# Minibinder interactions with a Burkholderiales replication protein

The target is a replication protein from Burkholderiales, possibly a single domain of it.

Target sequence: MAEYAKEIRELHWPTVTGDQVWSSETGGFAMLPRTAGMVAEVVIREAHKKMFKASSAAGTTYITVWLHAQACGVARIDSEEDAAFESGYGGERGVTTFRRHLRTLKAMGFIDFVEESRGRVKWILIFNPYQVVKKLHEEGNLTTPTFRAVSERAIGIGVSHEMQEEDEGGNDVAQ

Starting binder sequence: MSEMFKYADEKYAEIEASGKSDGEIIDALDDLLLSTYVKFKDTASEAEMDELEEMIDEFQDKYQ

All structures here are computed, and each change in binding reflects a model's assessment of the predicted interface, not a measurement.

## Helix 2 and the flanking contacts

Each mutant is built on and compared with the template, the best binder so far. The first changes aspartate 27 to asparagine. Asp27, in binder helix 2, forms a salt bridge with target Arg103 but also lies near the negatively charged target Glu115. The mutation is predicted to be strongly beneficial and enters the template. Asn27 hydrogen-bonds to Glu115, the target's Gly119 backbone and, through a backbone contact, Arg103. Replacing repulsion with hydrogen bonds probably outweighs the lost salt bridge.

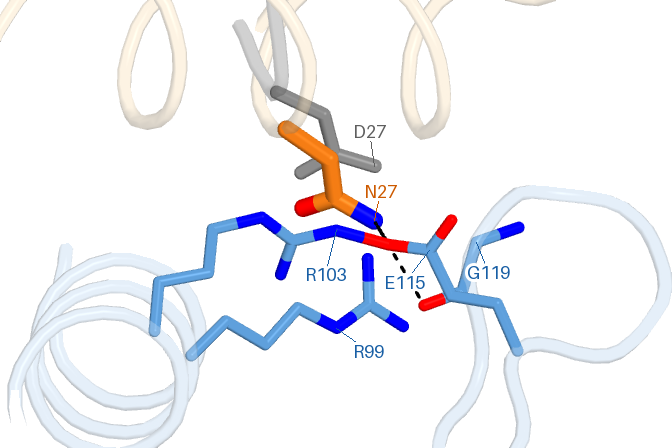
Aspartate 27 to asparagine near target Arg99, Arg103, Glu115 and Gly119, with the old side chain gray, the new one orange and target residues blue. The close-ups each come from a single predicted structure, whose polar contacts are dashed; the description keeps to bonds found in a majority of the models.

Next come lysine 41 to glutamate, glutamate 46 to asparagine and aspartate 57 to asparagine. Lys41, in a binder loop, touches target residues Lys50, Met51 and Lys53. In helix 3, Glu46 pairs with target Lys49, and Asp57 with Arg93 and Arg100. The mutant ranks far lower, with no reliable placement on the target. Neutralizing these acids may be costly, but the effects cannot be separated.

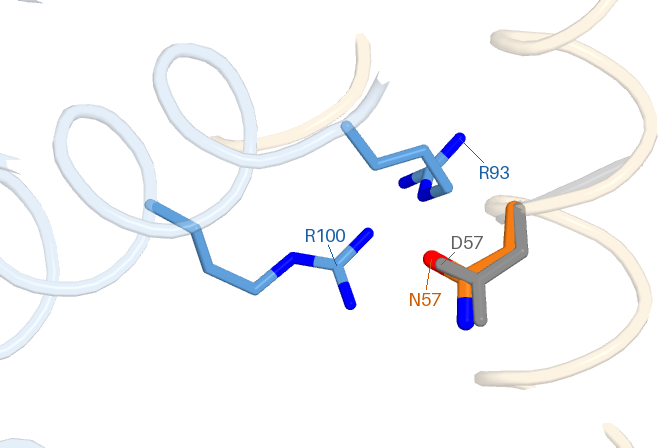
Aspartate 57 to asparagine, overlaid on the template's pose near target Arg93 and Arg100.

Another mutant combines glutamate 24 to tryptophan, asparagine 27 to glutamate and glutamine 60 to tyrosine. Glu24 rests against target Arg118, Asn27 bonds to target Glu115, and Gln60 hydrogen-bonds to target Arg93 and Arg100. The set is expected to hurt badly, and the model cannot settle on a complex. Renewed repulsion from Glu115 is one possible cause.

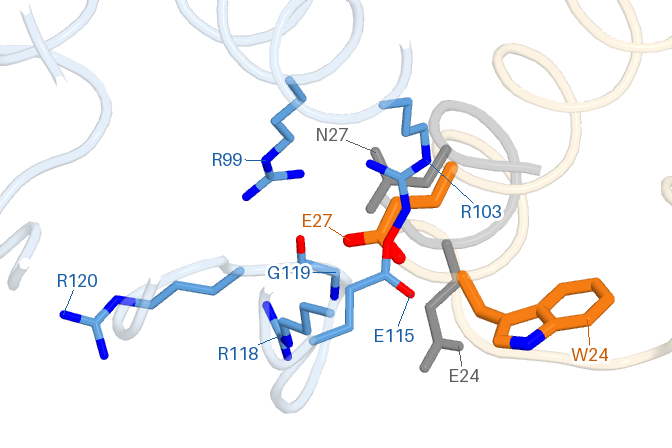
Asparagine 27 to glutamate and glutamate 24 to tryptophan, overlaid on the template's pose near target Arg103, Glu115 and Arg118.

## Around target Phe52 and Lys53

Tyrosine 37 to arginine alters a helix 2 residue lying against target Phe52 and Ala54. This mutant scores above the template and replaces it. Arg37 keeps the same partners, while binder Ile26 loses contact with target Thr96. Arginine's flat guanidinium group can interact favorably with an aromatic ring, although the contacts alone do not explain the gain.

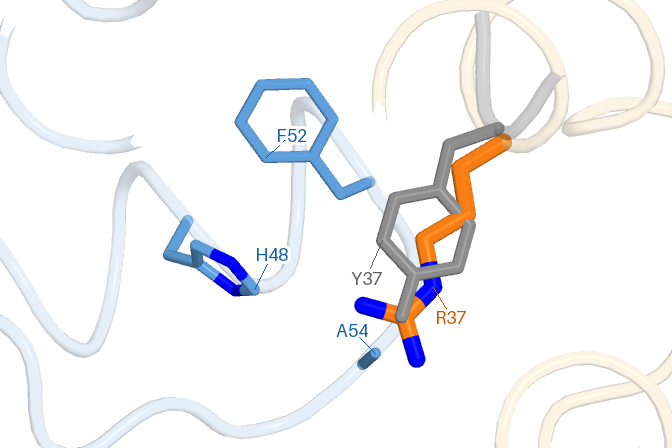
Tyrosine 37 to arginine beside target His48, Phe52 and Ala54.

Glutamate 46 to aspartate, glutamate 53 to isoleucine and glutamine 64 to lysine are tested together. The glutamates form salt bridges with target Lys49 and Arg100, respectively, and Gln64 hydrogen-bonds to target Thr96. The combination is predicted to be highly deleterious and yields no trustworthy binding mode. Removing an acid and adding a lysine plausibly suits this basic surface poorly.

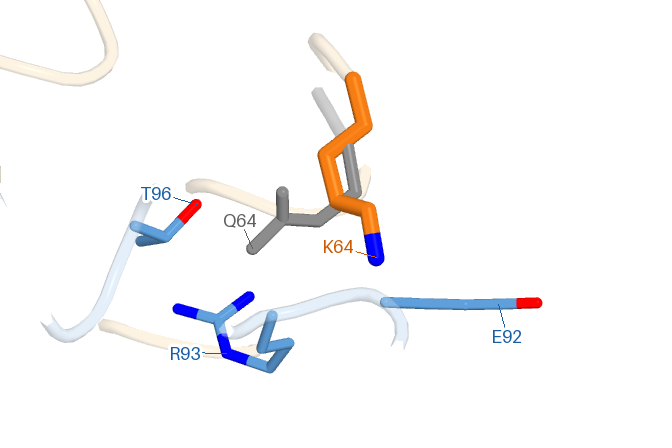
Glutamine 64 to lysine near target Glu92, Arg93 and Thr96.

Serine 45 to phenylalanine changes a loop residue that only grazes target Lys53. The mutant scores far below the template, and its position on the target is uncertain. So slight an original contact explains little; the loop may need a small or polar residue to hold its shape.

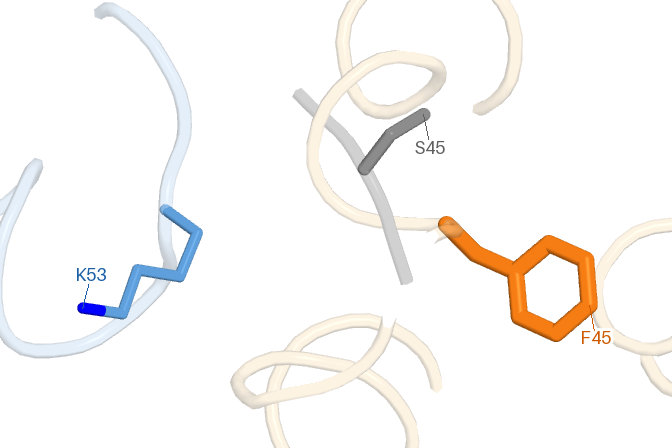
Serine 45 to phenylalanine beside target Lys53.

Arginine 37 to phenylalanine revisits the contact with target Phe52 and Ala54. It ranks lower, so arginine stays. Phe37 touches the same residues and binder Ile26 regains target Thr96, but Asn27 loses its hydrogen bond to target Glu115. An aromatic ring apparently does not supply everything arginine does here.

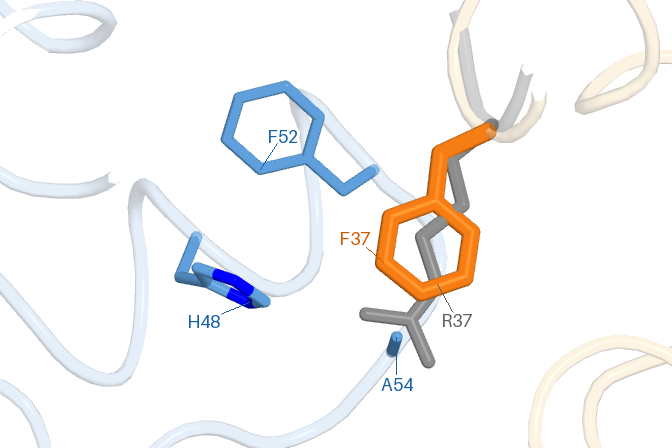
Arginine 37 to phenylalanine beside target His48, Phe52 and Ala54.

The next mutant carries lysine 41 to methionine, methionine 49 to phenylalanine and glutamine 64 to leucine. Lys41 and Met49 lie against target Lys53, Lys41 also bonds to the target's Lys50 backbone, and Gln64 bonds to target Thr96. The predicted effect is strongly deleterious. Met41 spreads across target Met51, Phe52 and Lys53, and Phe49 retains Lys53, but the bonds to Lys50 and Thr96 disappear. Added hydrophobic contact seems not to compensate.

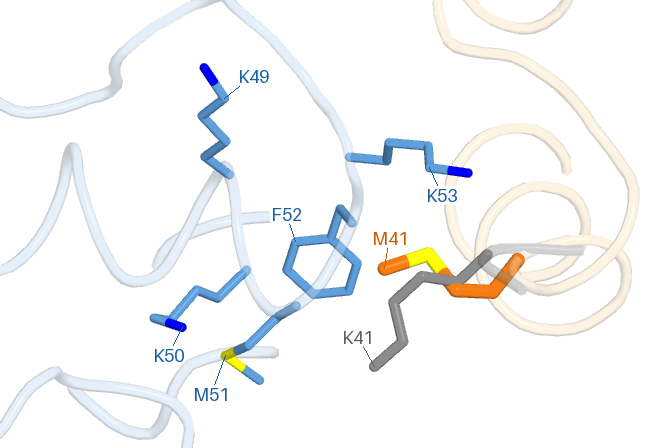
Lysine 41 to methionine along target residues Lys49 to Lys53.

## The target's arginine-bearing helix

Glutamine 60 to leucine replaces the helix 3 amide that hydrogen-bonds to target Arg93 and Arg100. This single mutation is expected to hurt considerably. Leu60 rests on target Thr96 but cannot accept hydrogen bonds, and binder Lys41 stops packing against target Lys53. Engaging the arginines is probably this position's main job.

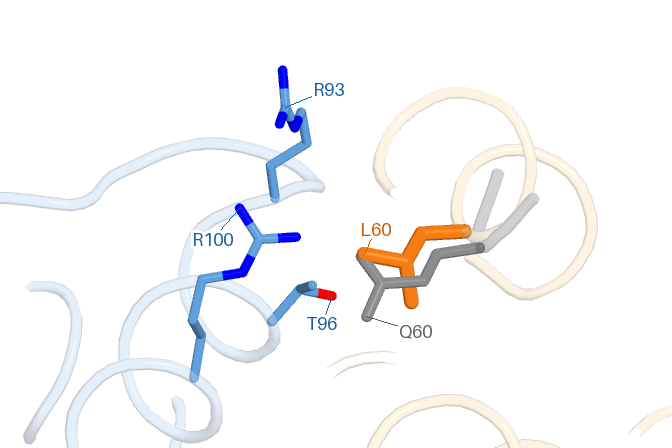
Glutamine 60 to leucine among target Arg93, Thr96 and Arg100.

In helix 2, aspartate 30 to glutamate accompanies aspartate 31 to lysine and leucine 34 to serine. The aspartates pair with target Arg100 and Arg103, respectively, while Leu34 contacts target Phe52 and Arg103. The mutant ranks much lower and has no dependable docked structure. A positive charge facing Arg103 and the loss of hydrophobic bulk are both plausible causes.

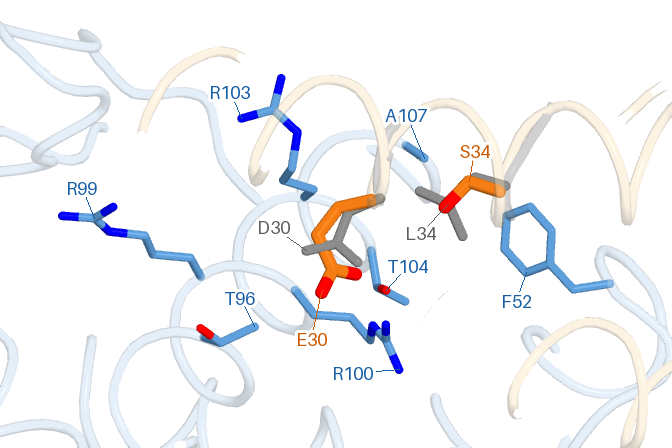
Aspartate 30 to glutamate and leucine 34 to serine, overlaid on the template's pose near target Phe52, Arg100 and Arg103.

Helix 3 then receives methionine 49 to serine, glutamate 53 to arginine and aspartate 61 to histidine. Met49 touches target Lys53, and the acids pair with target Arg100 and Arg93, respectively. The result scores well below the template. Ser49 bonds to the target backbone at Phe52 and Lys53, and binder Gln64 picks up Arg93, but the new arginine and histidine hardly reach the target. The lost salt bridges likely matter more than these gains.

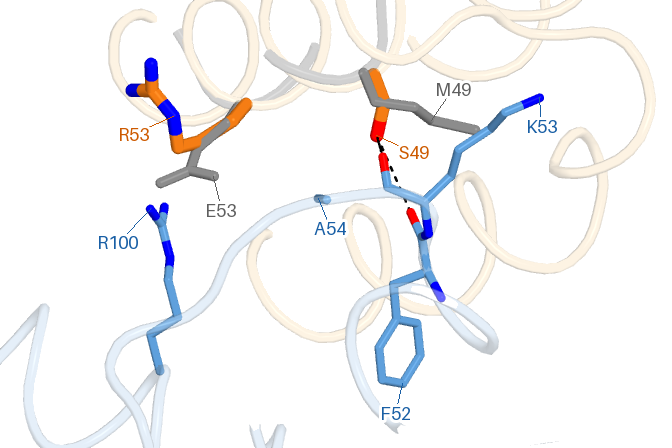
Methionine 49 to serine and glutamate 53 to arginine near target Phe52, Lys53, Ala54 and Arg100.

Asparagine 27 to glutamate returns, now with aspartate 31 to glutamine and methionine 49 to tyrosine. The original residues engage target Glu115, Arg103 and Lys53, respectively. A large drop is predicted, with no convincing complex. Again an acid is placed near Glu115, though the accompanying mutations may share responsibility.

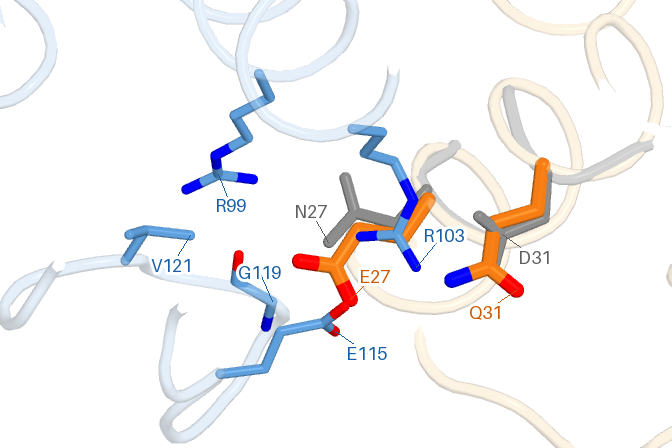
Asparagine 27 to glutamate and aspartate 31 to glutamine, overlaid on the template's pose near target Arg103, Glu115 and Gly119.

Another combination is isoleucine 26 to leucine, asparagine 27 to lysine and glutamine 60 to methionine. Ile26 brushes target Thr96, Asn27 bonds to target Arg103, Glu115 and Gly119, and Gln60 bonds to target Arg93 and Arg100. This mutant ranks far lower. Lys27 gains a salt bridge with Glu115, but the hydrogen bonds at positions 27 and 60 vanish, and Arg103 switches from binder Asp31 to Asp30. Given the leucine result, losing Gln60 could account for much of the drop.

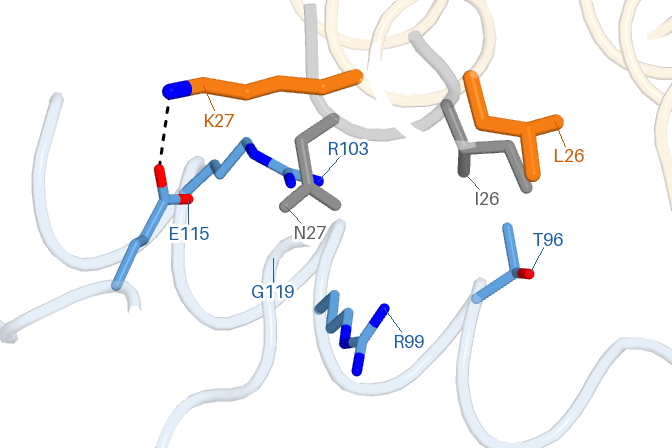
Asparagine 27 to lysine and isoleucine 26 to leucine near target Thr96, Arg103 and Glu115.

## Along the length of both binder helices

Glutamate 24 to lysine, aspartate 30 to alanine and leucine 34 to isoleucine all fall in helix 2. Glu24 skims target Arg118 and Gly119, Asp30 pairs with target Arg100, and Leu34 contacts target Phe52 and Arg103. The set is predicted to be beneficial and joins the template. Lys24 forms a salt bridge with target Glu115 and settles against Arg118 and Gly119. Ala30 still touches Arg100, and Ile34 keeps leucine's partners. Binder Glu53 and Asp57 continue to pair with Arg100, perhaps making Asp30 dispensable, but no single mutation can be credited.

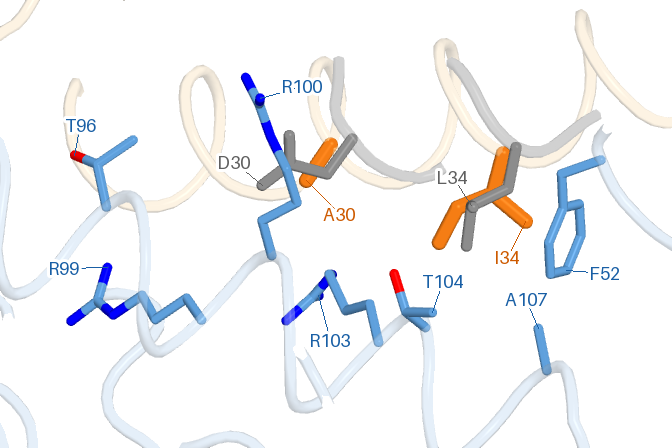
Leucine 34 to isoleucine and aspartate 30 to alanine near target Phe52, Arg100 and Arg103.

Arginine 37 to tyrosine restores the starting residue at the contact with target Phe52 and Ala54. It scores far below the template. Tyr37 keeps those partners, yet packing is lost between binder Lys24, Asp31 and Lys41 and target Gly119, Arg103 and Met51, respectively. Position 37 may influence how the whole helix sits.

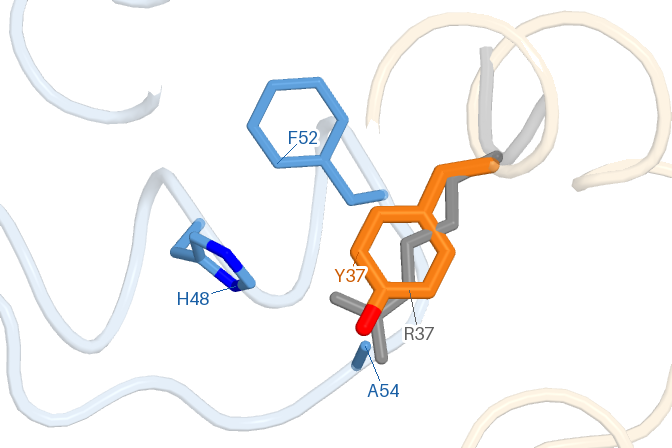
Arginine 37 to tyrosine beside target His48, Phe52 and Ala54.

Aspartate 57 to tyrosine replaces an acid bridging target Arg93 and Arg100. The change is expected to hurt greatly. Tyr57 lies against these arginines and target Thr96 and hydrogen-bonds to target Thr97 and Arg100. However, Asp57's salt bridges and binder Gln60's hydrogen bonds are gone, even as binder Glu54 picks up Arg93. A compact acid seems to fit this network better than a bulky ring.

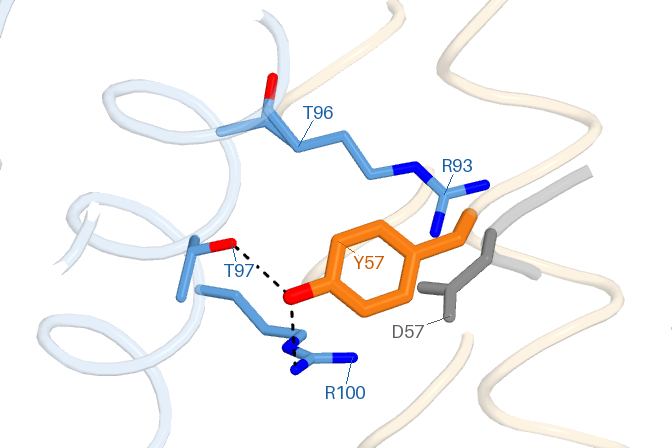
Aspartate 57 to tyrosine among target Arg93, Thr96, Thr97 and Arg100.

Arginine 37 to lysine keeps a positive charge on the residue facing target Phe52 and Ala54. The mutant ranks much lower. Lys37 retains Phe52 but loses Ala54, and binder Asp31 no longer packs against target Arg103. Since both aromatics also trail arginine, the preference may be for its combination of reach, flatness and charge.

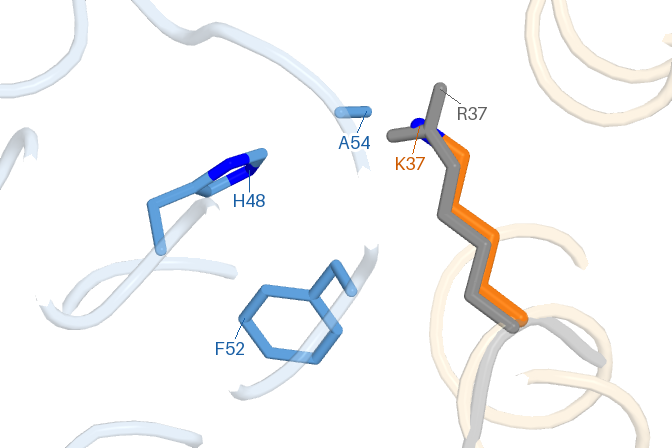
Arginine 37 to lysine beside target His48, Phe52 and Ala54.

Lysine 24 to glutamate is combined with isoleucine 34 to tyrosine and glutamine 60 to phenylalanine. Lys24 pairs with target Glu115, Ile34 contacts target Phe52 and Arg103, and Gln60 bonds to target Arg93 and Arg100. These mutations are predicted to be severely deleterious, leaving the binder without a credible placement. Charge reversal, crowding and lost hydrogen bonds could each contribute.

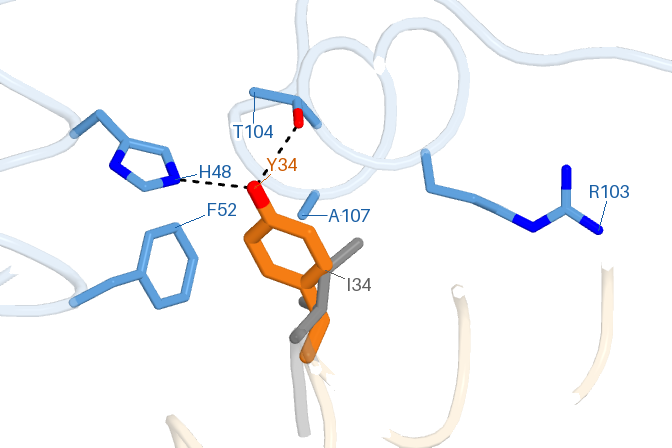
Isoleucine 34 to tyrosine near target Phe52, Arg103 and Ala107.

## The interface as a whole

The best design carries Lys24, Asn27, Ala30, Ile34 and Arg37. It ranks far above the starting binder, and its interface is predicted with confidence.

Final binder sequence: MSEMFKYADEKYAEIEASGKSDGKIINALADLLISTRVKFKDTASEAEMDELEEMIDEFQDKYQ

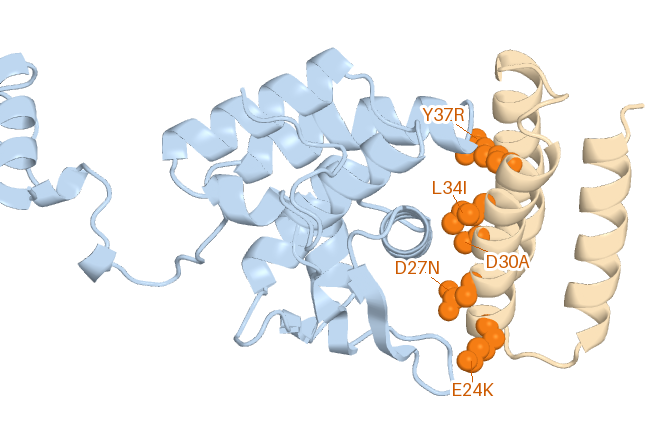
The final complex, with the target pale blue, the binder pale orange and side chains that differ from the start as orange spheres.

The predictions favor a binder that matches each region of this target separately. Near target Glu115, they favor a neutral amide at binder position 27, with lysine at 24 supported only as part of a combination. Around target Phe52, they prefer arginine at 37, alongside aliphatic residues at 34 and 38. Facing target Arg93 and Arg100, they favor aspartate at 57 and glutamine at 60. The acids at 31, 46, 53 and 61 also form modelled salt bridges, though none is tested alone, and position 30 can accommodate alanine.

The predictions argue against an acid at 27, aromatics or lysine at 37, phenylalanine at 45, and hydrophobic or bulky replacements for the polar residues at 57 and 60.